The starting design is a 72-residue minibinder modelled against a bacterial DUF3368 domain-containing protein.

Target sequence: MPEKLWIFDTVSLSNFLFADSVFILKLRYRQCGVISTEIYAELSSGFAEYPELKQVDRLIDDKIFRLVSLSRREHKHFLELIGHLGQGEASCIAYAHKKKAIVVTDDRAARKQCSLMNIPVTGTVGILKASVLDGKISLNQADVLLQKMIAAGFYSPLRSISDIM

Starting binder sequence: NLELEEKFDEFLNKILEEGKKLAKSQGEDEEFLERFSFTFRFLSKKLKEKGHSFEEYKEALKKFKKYYFKER

Structure prediction before any mutation:
């Protein structure tokens, strides 16, 4: 079986950068977390306003996450997808479809596109829940982190992880 | 302002030309050049829309070029 990869969109990754949650990314996605050059472009455009986003440079430099550019075939599919998705989201989906990766997104349209294409998808809440189930954080820790993400602007579908445990 | 816009454009063109030289030295074809140009122009557009200073714009594009070609 090829190595399973997890490609993150901008908003989902940002939730962890804003909420002191980078340790979760390191624990779960060391060497298998991925961002595209399009996602990096979106993140870096926010560095001056939101210095917390600069933590992504550390993730790349320490080889915890991979920074990837789209291949020729992936880019052609990406160009078709940007007709109805943002460029960051389209890059994640084009990459994941070809590479058989899991997409990490909280965007409703992107998640619907993944479902239509049979691409596995998760999001911020799913990662927090998985981290509790794996014993990496307690349920209380997950709820604290989710509240920090909500306070930073995350439009969470849930108010607490406890509600789905 | 026109003077600042010219500075942004001039710097982007410099970065794109440096990227073309790197890509050619790595054996990449014309379609690769189109792909990285598309992405760099996307970053430039996002930075301008966010109202970054010229110094912040330069720093972001230099950093992005370094990462973009790091694996080659």

The binder lays its second and third helices on a mostly helical surface. The second runs from target Arg72, past Phe78 and Leu79, to Ala41 and Ser45. The third covers target Thr37, Tyr40, Asp57 and Asp61. Structures and binding effects here are computed, with each outcome reflecting how a structure prediction model scores the interface.

Every design is built from and compared with the current lead, initially the starting design. Substitutions always refer to the binder.

## Design 1

What happens with p.His52Met/p.Glu56Trp? Binder His52 hydrogen-bonds to the target's Ser45 backbone and rests on its Ala48, which binder Glu56 only grazes.

Computed binding goes down sharply, and no reliable pose emerges. Methionine cannot replace histidine's hydrogen bond, and tryptophan may be too bulky, but either could be responsible.

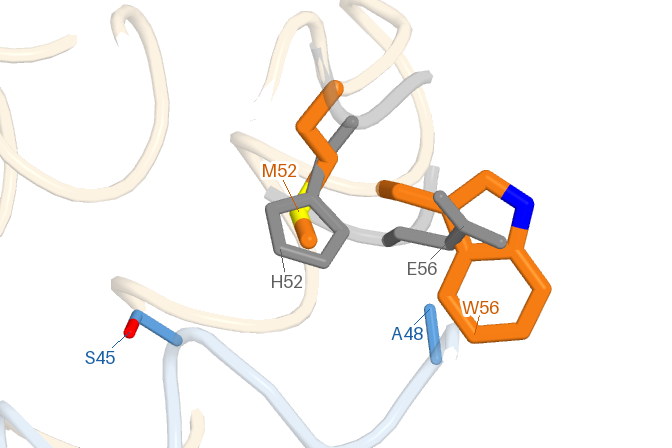
p.His52Met/p.Glu56Trp near target Ser45 and Ala48, with old side chains gray, new ones orange and target residues blue. In every panel, a dashed line is a polar contact in that particular model; the text goes by what most predictions agree on, which may be fewer bonds.

## Design 2

How does p.Lys63Gln/p.Tyr67Ile fare? Binder Lys63 forms a salt bridge with target Asp57. Binder Tyr67 lies against target Tyr40, Asp57, Ile60, Asp61 and Leu67, and hydrogen-bonds to Asp61.

It is inferior by the score. Gln63 merely brushes target Tyr40 and Asp57, and Ile67 keeps only Tyr40. Losing the charge pair and tyrosine's broad coverage probably weakens this end of the interface.

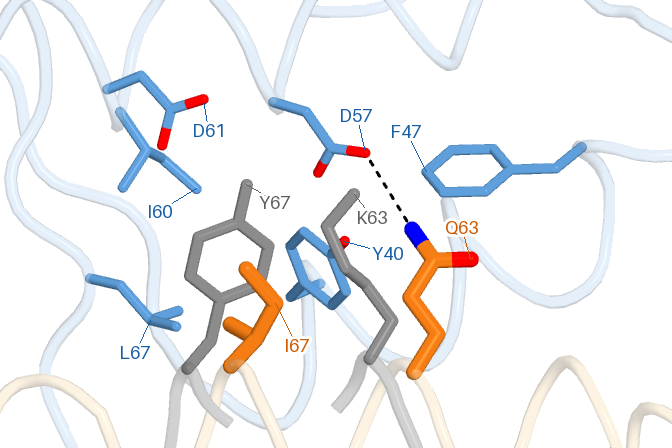
p.Lys63Gln/p.Tyr67Ile among target Tyr40, Asp57, Ile60 and Asp61.

## Design 3

What about p.Leu47Gln/p.Tyr67Ile? Binder Leu47 sits against target Ser45, while Tyr67 spans the target's Tyr40 to Asp61 patch.

Computed binding falls steeply, leaving the binder's placement uncertain. Ile67 accompanied a smaller loss in design 2, so polar Gln47 may add a cost, though the comparison does not isolate it.

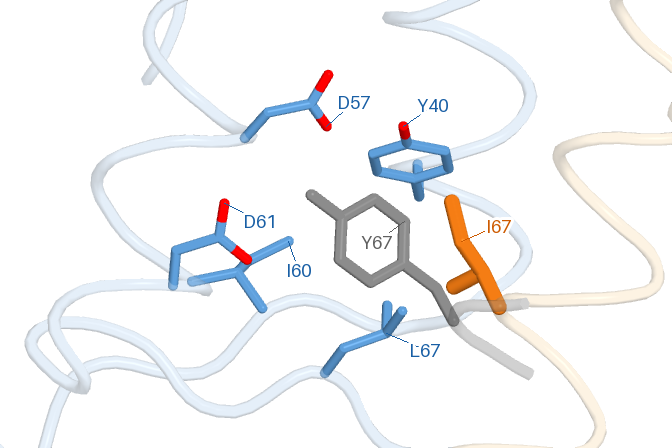
p.Tyr67Ile beside target Tyr40, Ile60 and Asp61.

## Design 4

Where does p.Thr39Val/p.Lys63Gln/p.Tyr67Gln lead? Binder Thr39 touches target Thr37 and hydrogen-bonds to Glu38. Binder Lys63 and Tyr67 engage target Asp57 and Asp61.

The design is far inferior by the score, with no dependable pose. Valine lacks threonine's hydroxyl, and the glutamines remove a charge and a ring, so all three acidic target residues may lose their partners.

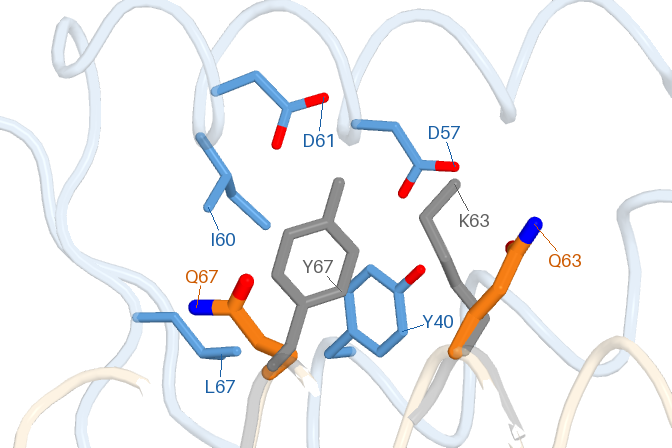
p.Lys63Gln/p.Tyr67Gln overlaid on the earlier pose, near target Tyr40, Asp57 and Asp61.

## Design 5

What does p.Lys50Glu/p.Phe64Tyr do? Binder Lys50 leans on target Ser45, and binder Phe64 on target Thr37 and Tyr40.

Computed binding goes down a long way, and the model settles on no clear pose. Glu50 could be repelled by nearby target Glu49, or the added hydroxyl at binder position 64 may lack room.

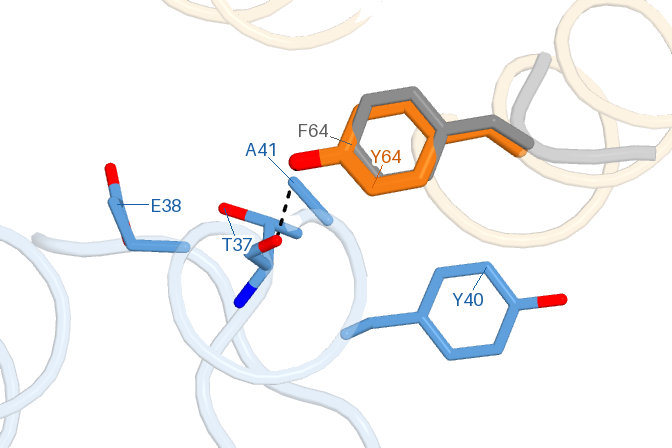
p.Phe64Tyr beside target Thr37, Glu38, Tyr40 and Ala41.

## Design 6

How about p.Phe42Ser/p.Glu71Gln? Binder Phe42 rests on target Ala41, Glu42 and Gln87. Binder Glu71, in the tail, has no consistent target contact.

Computed binding goes up, and this becomes the current lead. Ser42 hydrogen-bonds to target Gln87. Gln71 lies against target Leu67 and Val68 and hydrogen-bonds to the Val68 backbone and Ser69. Elsewhere, binder Leu43 gains target Ser45 and binder Phe64 gains target Ala41, while binder Asp29 loses its salt bridge to target Arg72.

Serine may suit this fairly polar spot better than a ring, and the neutral tail may approach more easily. Both substitutions are carried forward, and their shares of the gain are unknown.

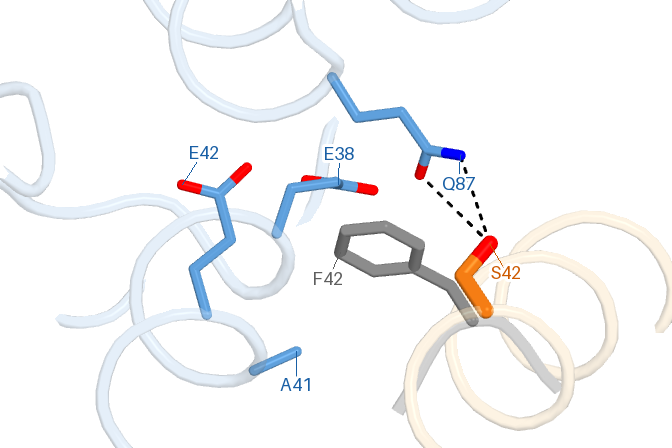
p.Phe42Ser among target Glu38, Ala41, Glu42 and Gln87.

## Design 7

What follows from p.Arg35Leu/p.Glu56Gly? Binder Arg35 hydrogen-bonds to the target's Leu70 backbone and lies along its Ser71, Arg72 and His75. Binder Glu56 just skims target Ala48.

This is much inferior by the score, without a trustworthy pose. Leucine lacks arginine's reach and hydrogen-bond donors, and glycine may loosen the third helix.

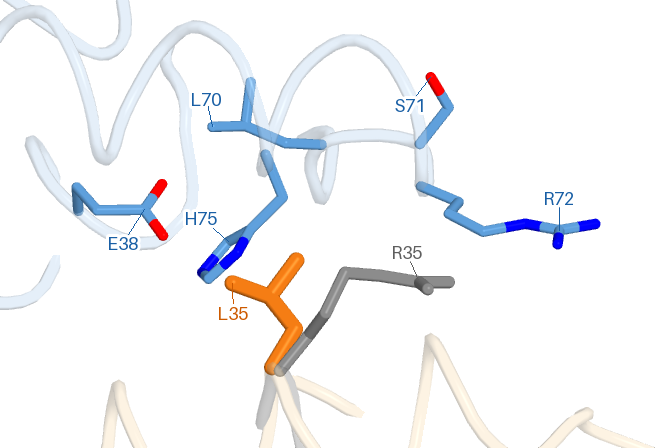
p.Arg35Leu overlaid on the earlier pose, near target Leu70, Ser71, Arg72 and His75.

## Design 8

How does the interface respond to p.Leu47Phe/p.Lys63His? Binder Leu47 touches target Ser45. Binder Lys63 rests on target Phe47 and pairs with Asp57.

Computed binding drops heavily. The binder's new Phe47 reaches target Ser44 as well as Ser45, and His63 hydrogen-bonds to target Tyr40 and Asp57. These contacts may not repay the lost salt bridge, since histidine is mostly uncharged.

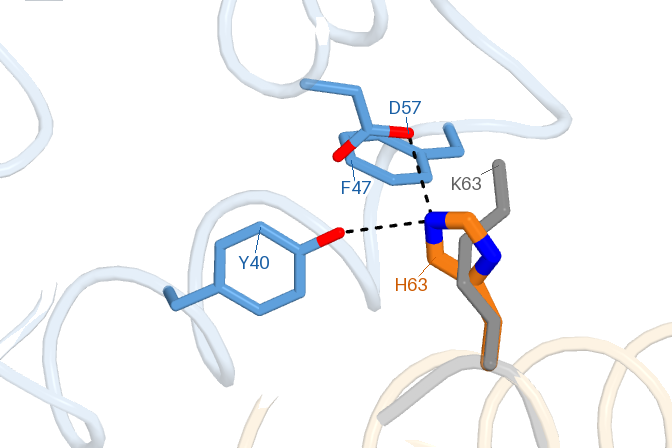
p.Lys63His beside target Tyr40, Phe47 and Asp57.

## Design 9

What comes of p.Glu31Gln/p.Leu43Phe/p.Lys50Gln? Binder Glu31 and Lys50 form salt bridges with target Arg72 and Glu49, respectively. Binder Leu43 covers target Ala41 and Ser45.

The score ranks it far inferior. Gln31 and Gln50 hydrogen-bond to target Arg72 and Ser45, but both salt bridges are gone, and Phe43 touches only target Ala41. The missing charges could explain the loss, as could an ill-fitting ring.

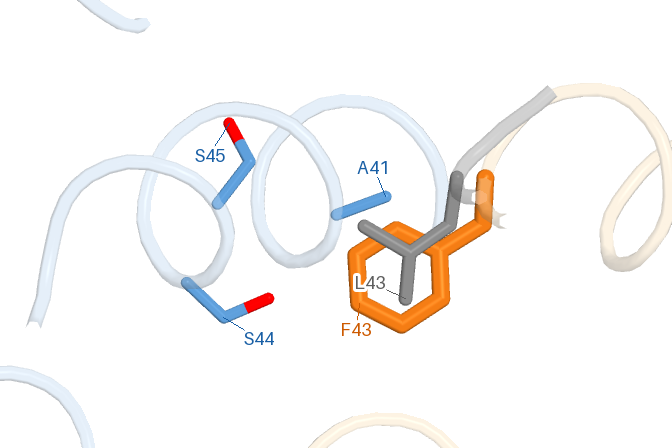
p.Leu43Phe beside target Ala41, Ser44 and Ser45.

## Design 10

What is the effect of p.Thr39Glu/p.Gln71Arg? Binder Thr39 hydrogen-bonds to target Glu38, and binder Gln71 holds the target's Leu67 to Ser69 stretch.

Computed binding goes down markedly, and no firm pose is found. Glu39 would face another negative charge, a plausible cause, although the longer Arg71 may also disturb the tail.

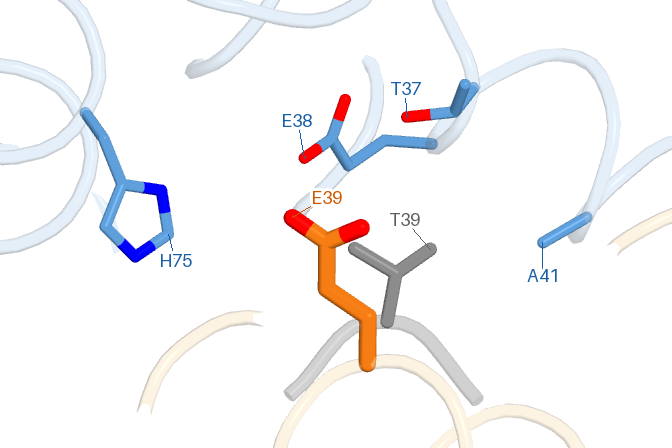
p.Thr39Glu near target Thr37, Glu38, Ala41 and His75.

## Design 11

How does p.Phe38Leu/p.Lys46Gln turn out? Binder Phe38 sits on target Phe78 and Leu79, and binder Lys46 on target Ser45.

It is far inferior by the score, and its pose is unresolved. Leucine may cover the hydrophobic pair less fully than a ring does, though Gln46 could contribute too.

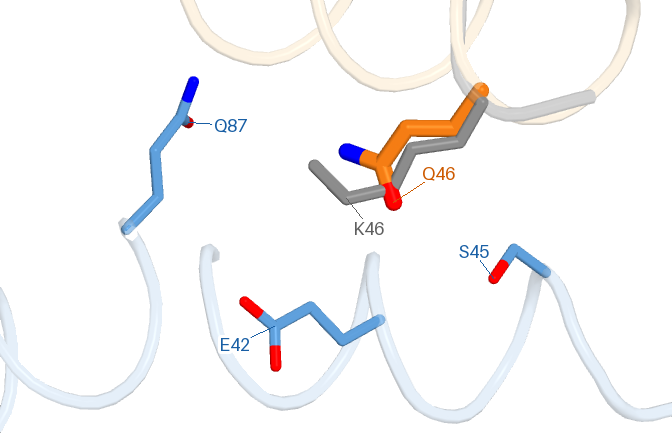
p.Lys46Gln overlaid on the earlier pose, near target Glu42, Ser45 and Gln87.

## Design 12

And p.Arg35Met/p.Lys50Arg/p.Gln71His? Binder Arg35 bonds to the target's Leu70 backbone, Lys50 pairs with target Glu49, and Gln71 bonds to target Val68 and Ser69.

Computed binding falls a long way, with no convincing placement. Arg50 preserves the charge, whereas methionine cannot supply Arg35's hydrogen bond. That makes Met35 a suspect, along with the differently shaped His71.

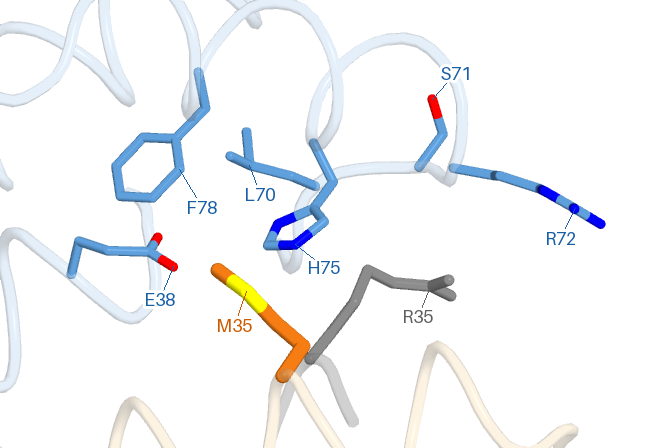
p.Arg35Met among target Leu70, Ser71, Arg72 and His75.

## Design 13

What does p.Phe32Tyr/p.Leu47Phe/p.Tyr67Gln bring? Binder Phe32 grazes target Ser69, Leu47 touches target Ser45, and Tyr67 covers target Tyr40, Asp57, Ile60 and Asp61.

The result is much inferior by the score and lacks a reliable pose. Binder Phe47 and Gln67 have each appeared in an earlier large loss, so extra bulk at one site or the missing ring at the other may be responsible.

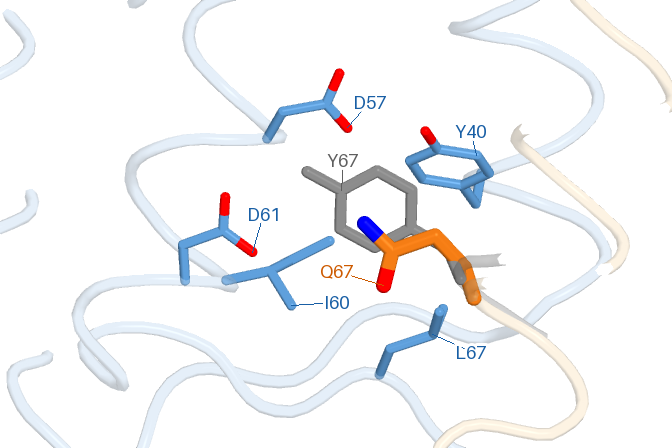
p.Tyr67Gln beside target Tyr40, Asp57, Ile60 and Asp61.

## Design 14

Where does p.His52Tyr/p.Tyr68Ser/p.Gln71Val land? Binder His52 bonds to the target's Ser45 backbone, Tyr68 rests on target Thr37, and Gln71 hydrogen-bonds to target Val68 and Ser69.

Computed binding goes down steeply, and the docking is uncertain. Tyr52 may overshoot histidine's partner, Ser68 offers little packing surface, and valine's side chain cannot hydrogen-bond.

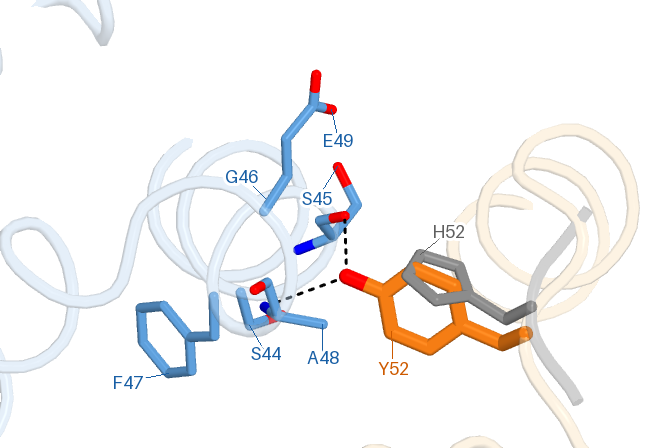
p.His52Tyr near target Ser44, Ser45, Gly46 and Ala48.

## Design 15

What happens with p.Phe32Tyr/p.Lys46Met/p.Lys50Arg? Binder Phe32 skims target Ser69. Both lysines touch target Ser45, and Lys50 also pairs with target Glu49.

This design is superior by the score and becomes the current lead, carrying all three substitutions forward. Met46 spreads over target Ala41, Glu42 and Ser45. Arg50 keeps the salt bridge and adds hydrogen bonds to target Ser45, including its backbone. Tyr32 makes no lasting target contact, and binder Gln71 loses its bond to the target's Val68 backbone.

Methionine's flexible, nonpolar chain and arginine's extra donors plausibly improve the fit around target Ser45, though neither is tested alone. Arg50's presence here suggests design 12 suffered from its other substitutions.

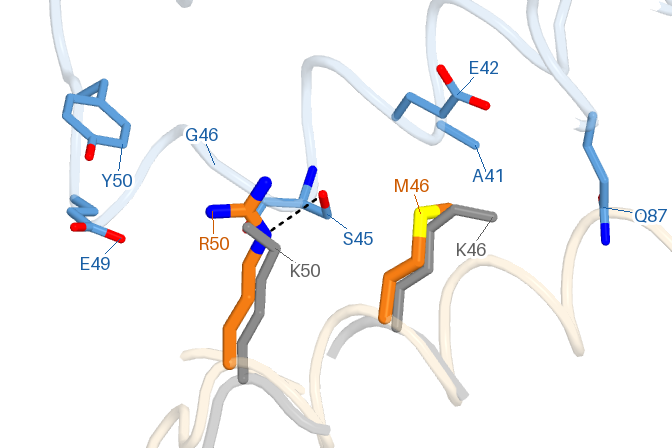
p.Lys46Met/p.Lys50Arg beside target Ala41, Glu42, Ser45 and Glu49.

## Design 16

How does p.Glu31Asp/p.Arg35Gln/p.Tyr67Arg compare? Binder Glu31 pairs with target Arg72, Arg35 bonds to the target's Leu70 backbone, and Tyr67 bonds to target Asp61.

Computed binding drops sharply, and no clear pose remains. Asp31 and Gln35 may be too short to reach their partners. Arg67 could in principle pair with the target's aspartates, but gives up the ring against its Tyr40 and Ile60.

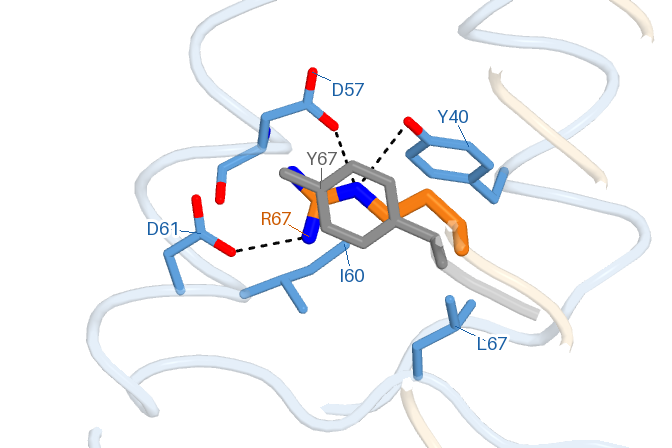
p.Tyr67Arg among target Tyr40, Asp57, Ile60 and Asp61.

## Design 17

What about p.Phe38Leu/p.Arg50Asn? Binder Phe38 touches target Phe78, Leu79 and Gln87, while Arg50 holds target Ser45 and Glu49.

It is far inferior by the score, with no credible pose. Leu38 again accompanies a large loss, and short, neutral asparagine probably cannot replace arginine's network.

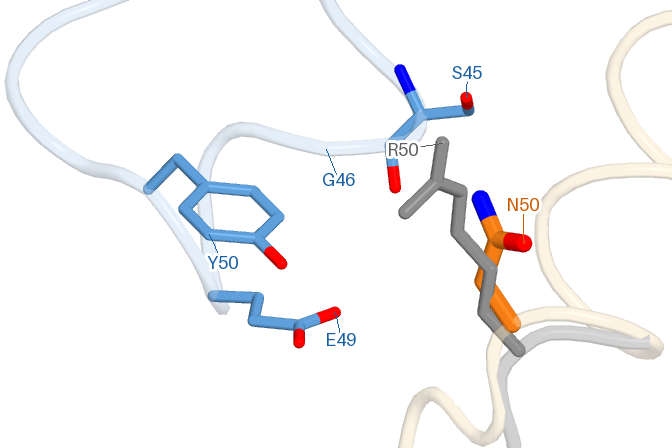
p.Arg50Asn overlaid on the earlier pose, near target Ser45, Gly46, Glu49 and Tyr50.

## Design 18

What does p.Arg35Gln/p.Tyr67Arg do? Binder Arg35 lies along target Leu70 to His75, and Tyr67 covers the patch around target Tyr40 and Asp61.

Computed binding goes down greatly, again without a dependable pose. This pair does the damage without design 16's Asp31, probably by disturbing one or both broad contact patches.

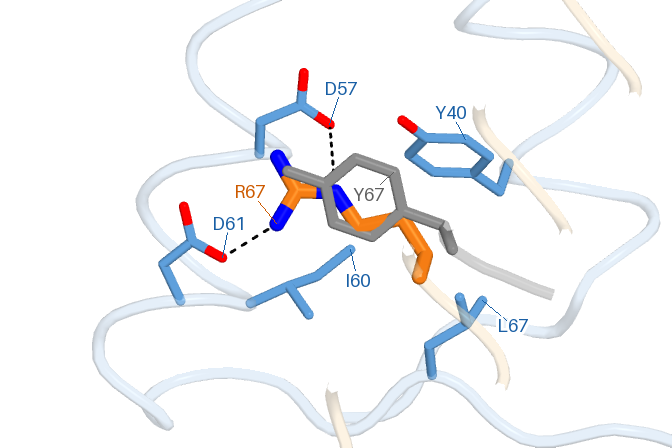
p.Arg35Gln is accompanied by p.Tyr67Arg, the substitution shown here beside target Tyr40, Asp57, Ile60 and Asp61.

## What the target wants

The best design overall is design 15, which carries p.Phe32Tyr/p.Phe42Ser/p.Lys46Met/p.Lys50Arg/p.Glu71Gln. It is far superior to the start by the score, and its interface is predicted with confidence.

Final binder sequence: NLELEEKFDEFLNKILEEGKKLAKSQGEDEEYLERFSFTFRSLSKMLKERGHSFEEYKEALKKFKKYYFKQR

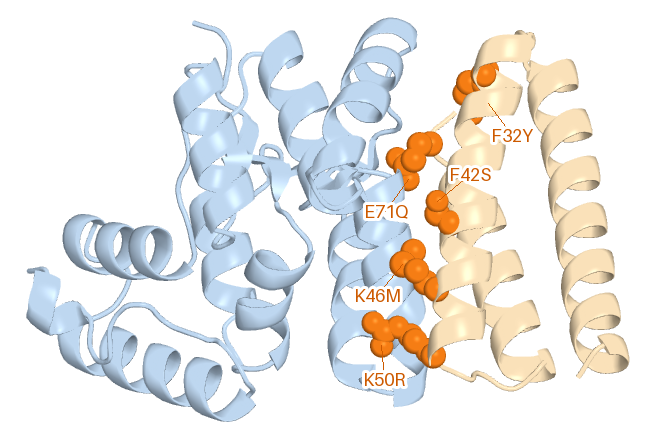
The final complex, with the target pale blue, the binder pale orange and side chains that differ from the start as orange spheres.

Because the substitutions come in groups, preferences at single positions are inferences. On the binder's second helix, the predictions favor Glu31 opposite target Arg72, long Arg35 reaching the target's Leu70 backbone, and aromatic Phe38 on target Phe78 and Leu79. Small hydroxyl side chains suit binder positions 39 and 42, facing target Glu38 and Gln87. Around target Ser45, they favor nonpolar Leu43, Met46 and Leu47, with His52 bonding to the backbone and Arg50 also pairing with target Glu49.

On the third helix, they favor positive Lys63 against target Asp57 and the rings of Phe64, Tyr67 and Tyr68 over target Thr37 and Tyr40, with Tyr67 also bonding to target Asp61. Neutral Gln71 is favored in the tail, though its contacts vary.

The predictions argue against acidic side chains facing target Glu38 or Glu49, removing the charges at binder positions 31, 50 and 63, and swapping binder Leu43 or Leu47 for a ring. Most consistently, they disfavor replacing binder Arg35 or Tyr67: computed binding goes down in every design that changes either.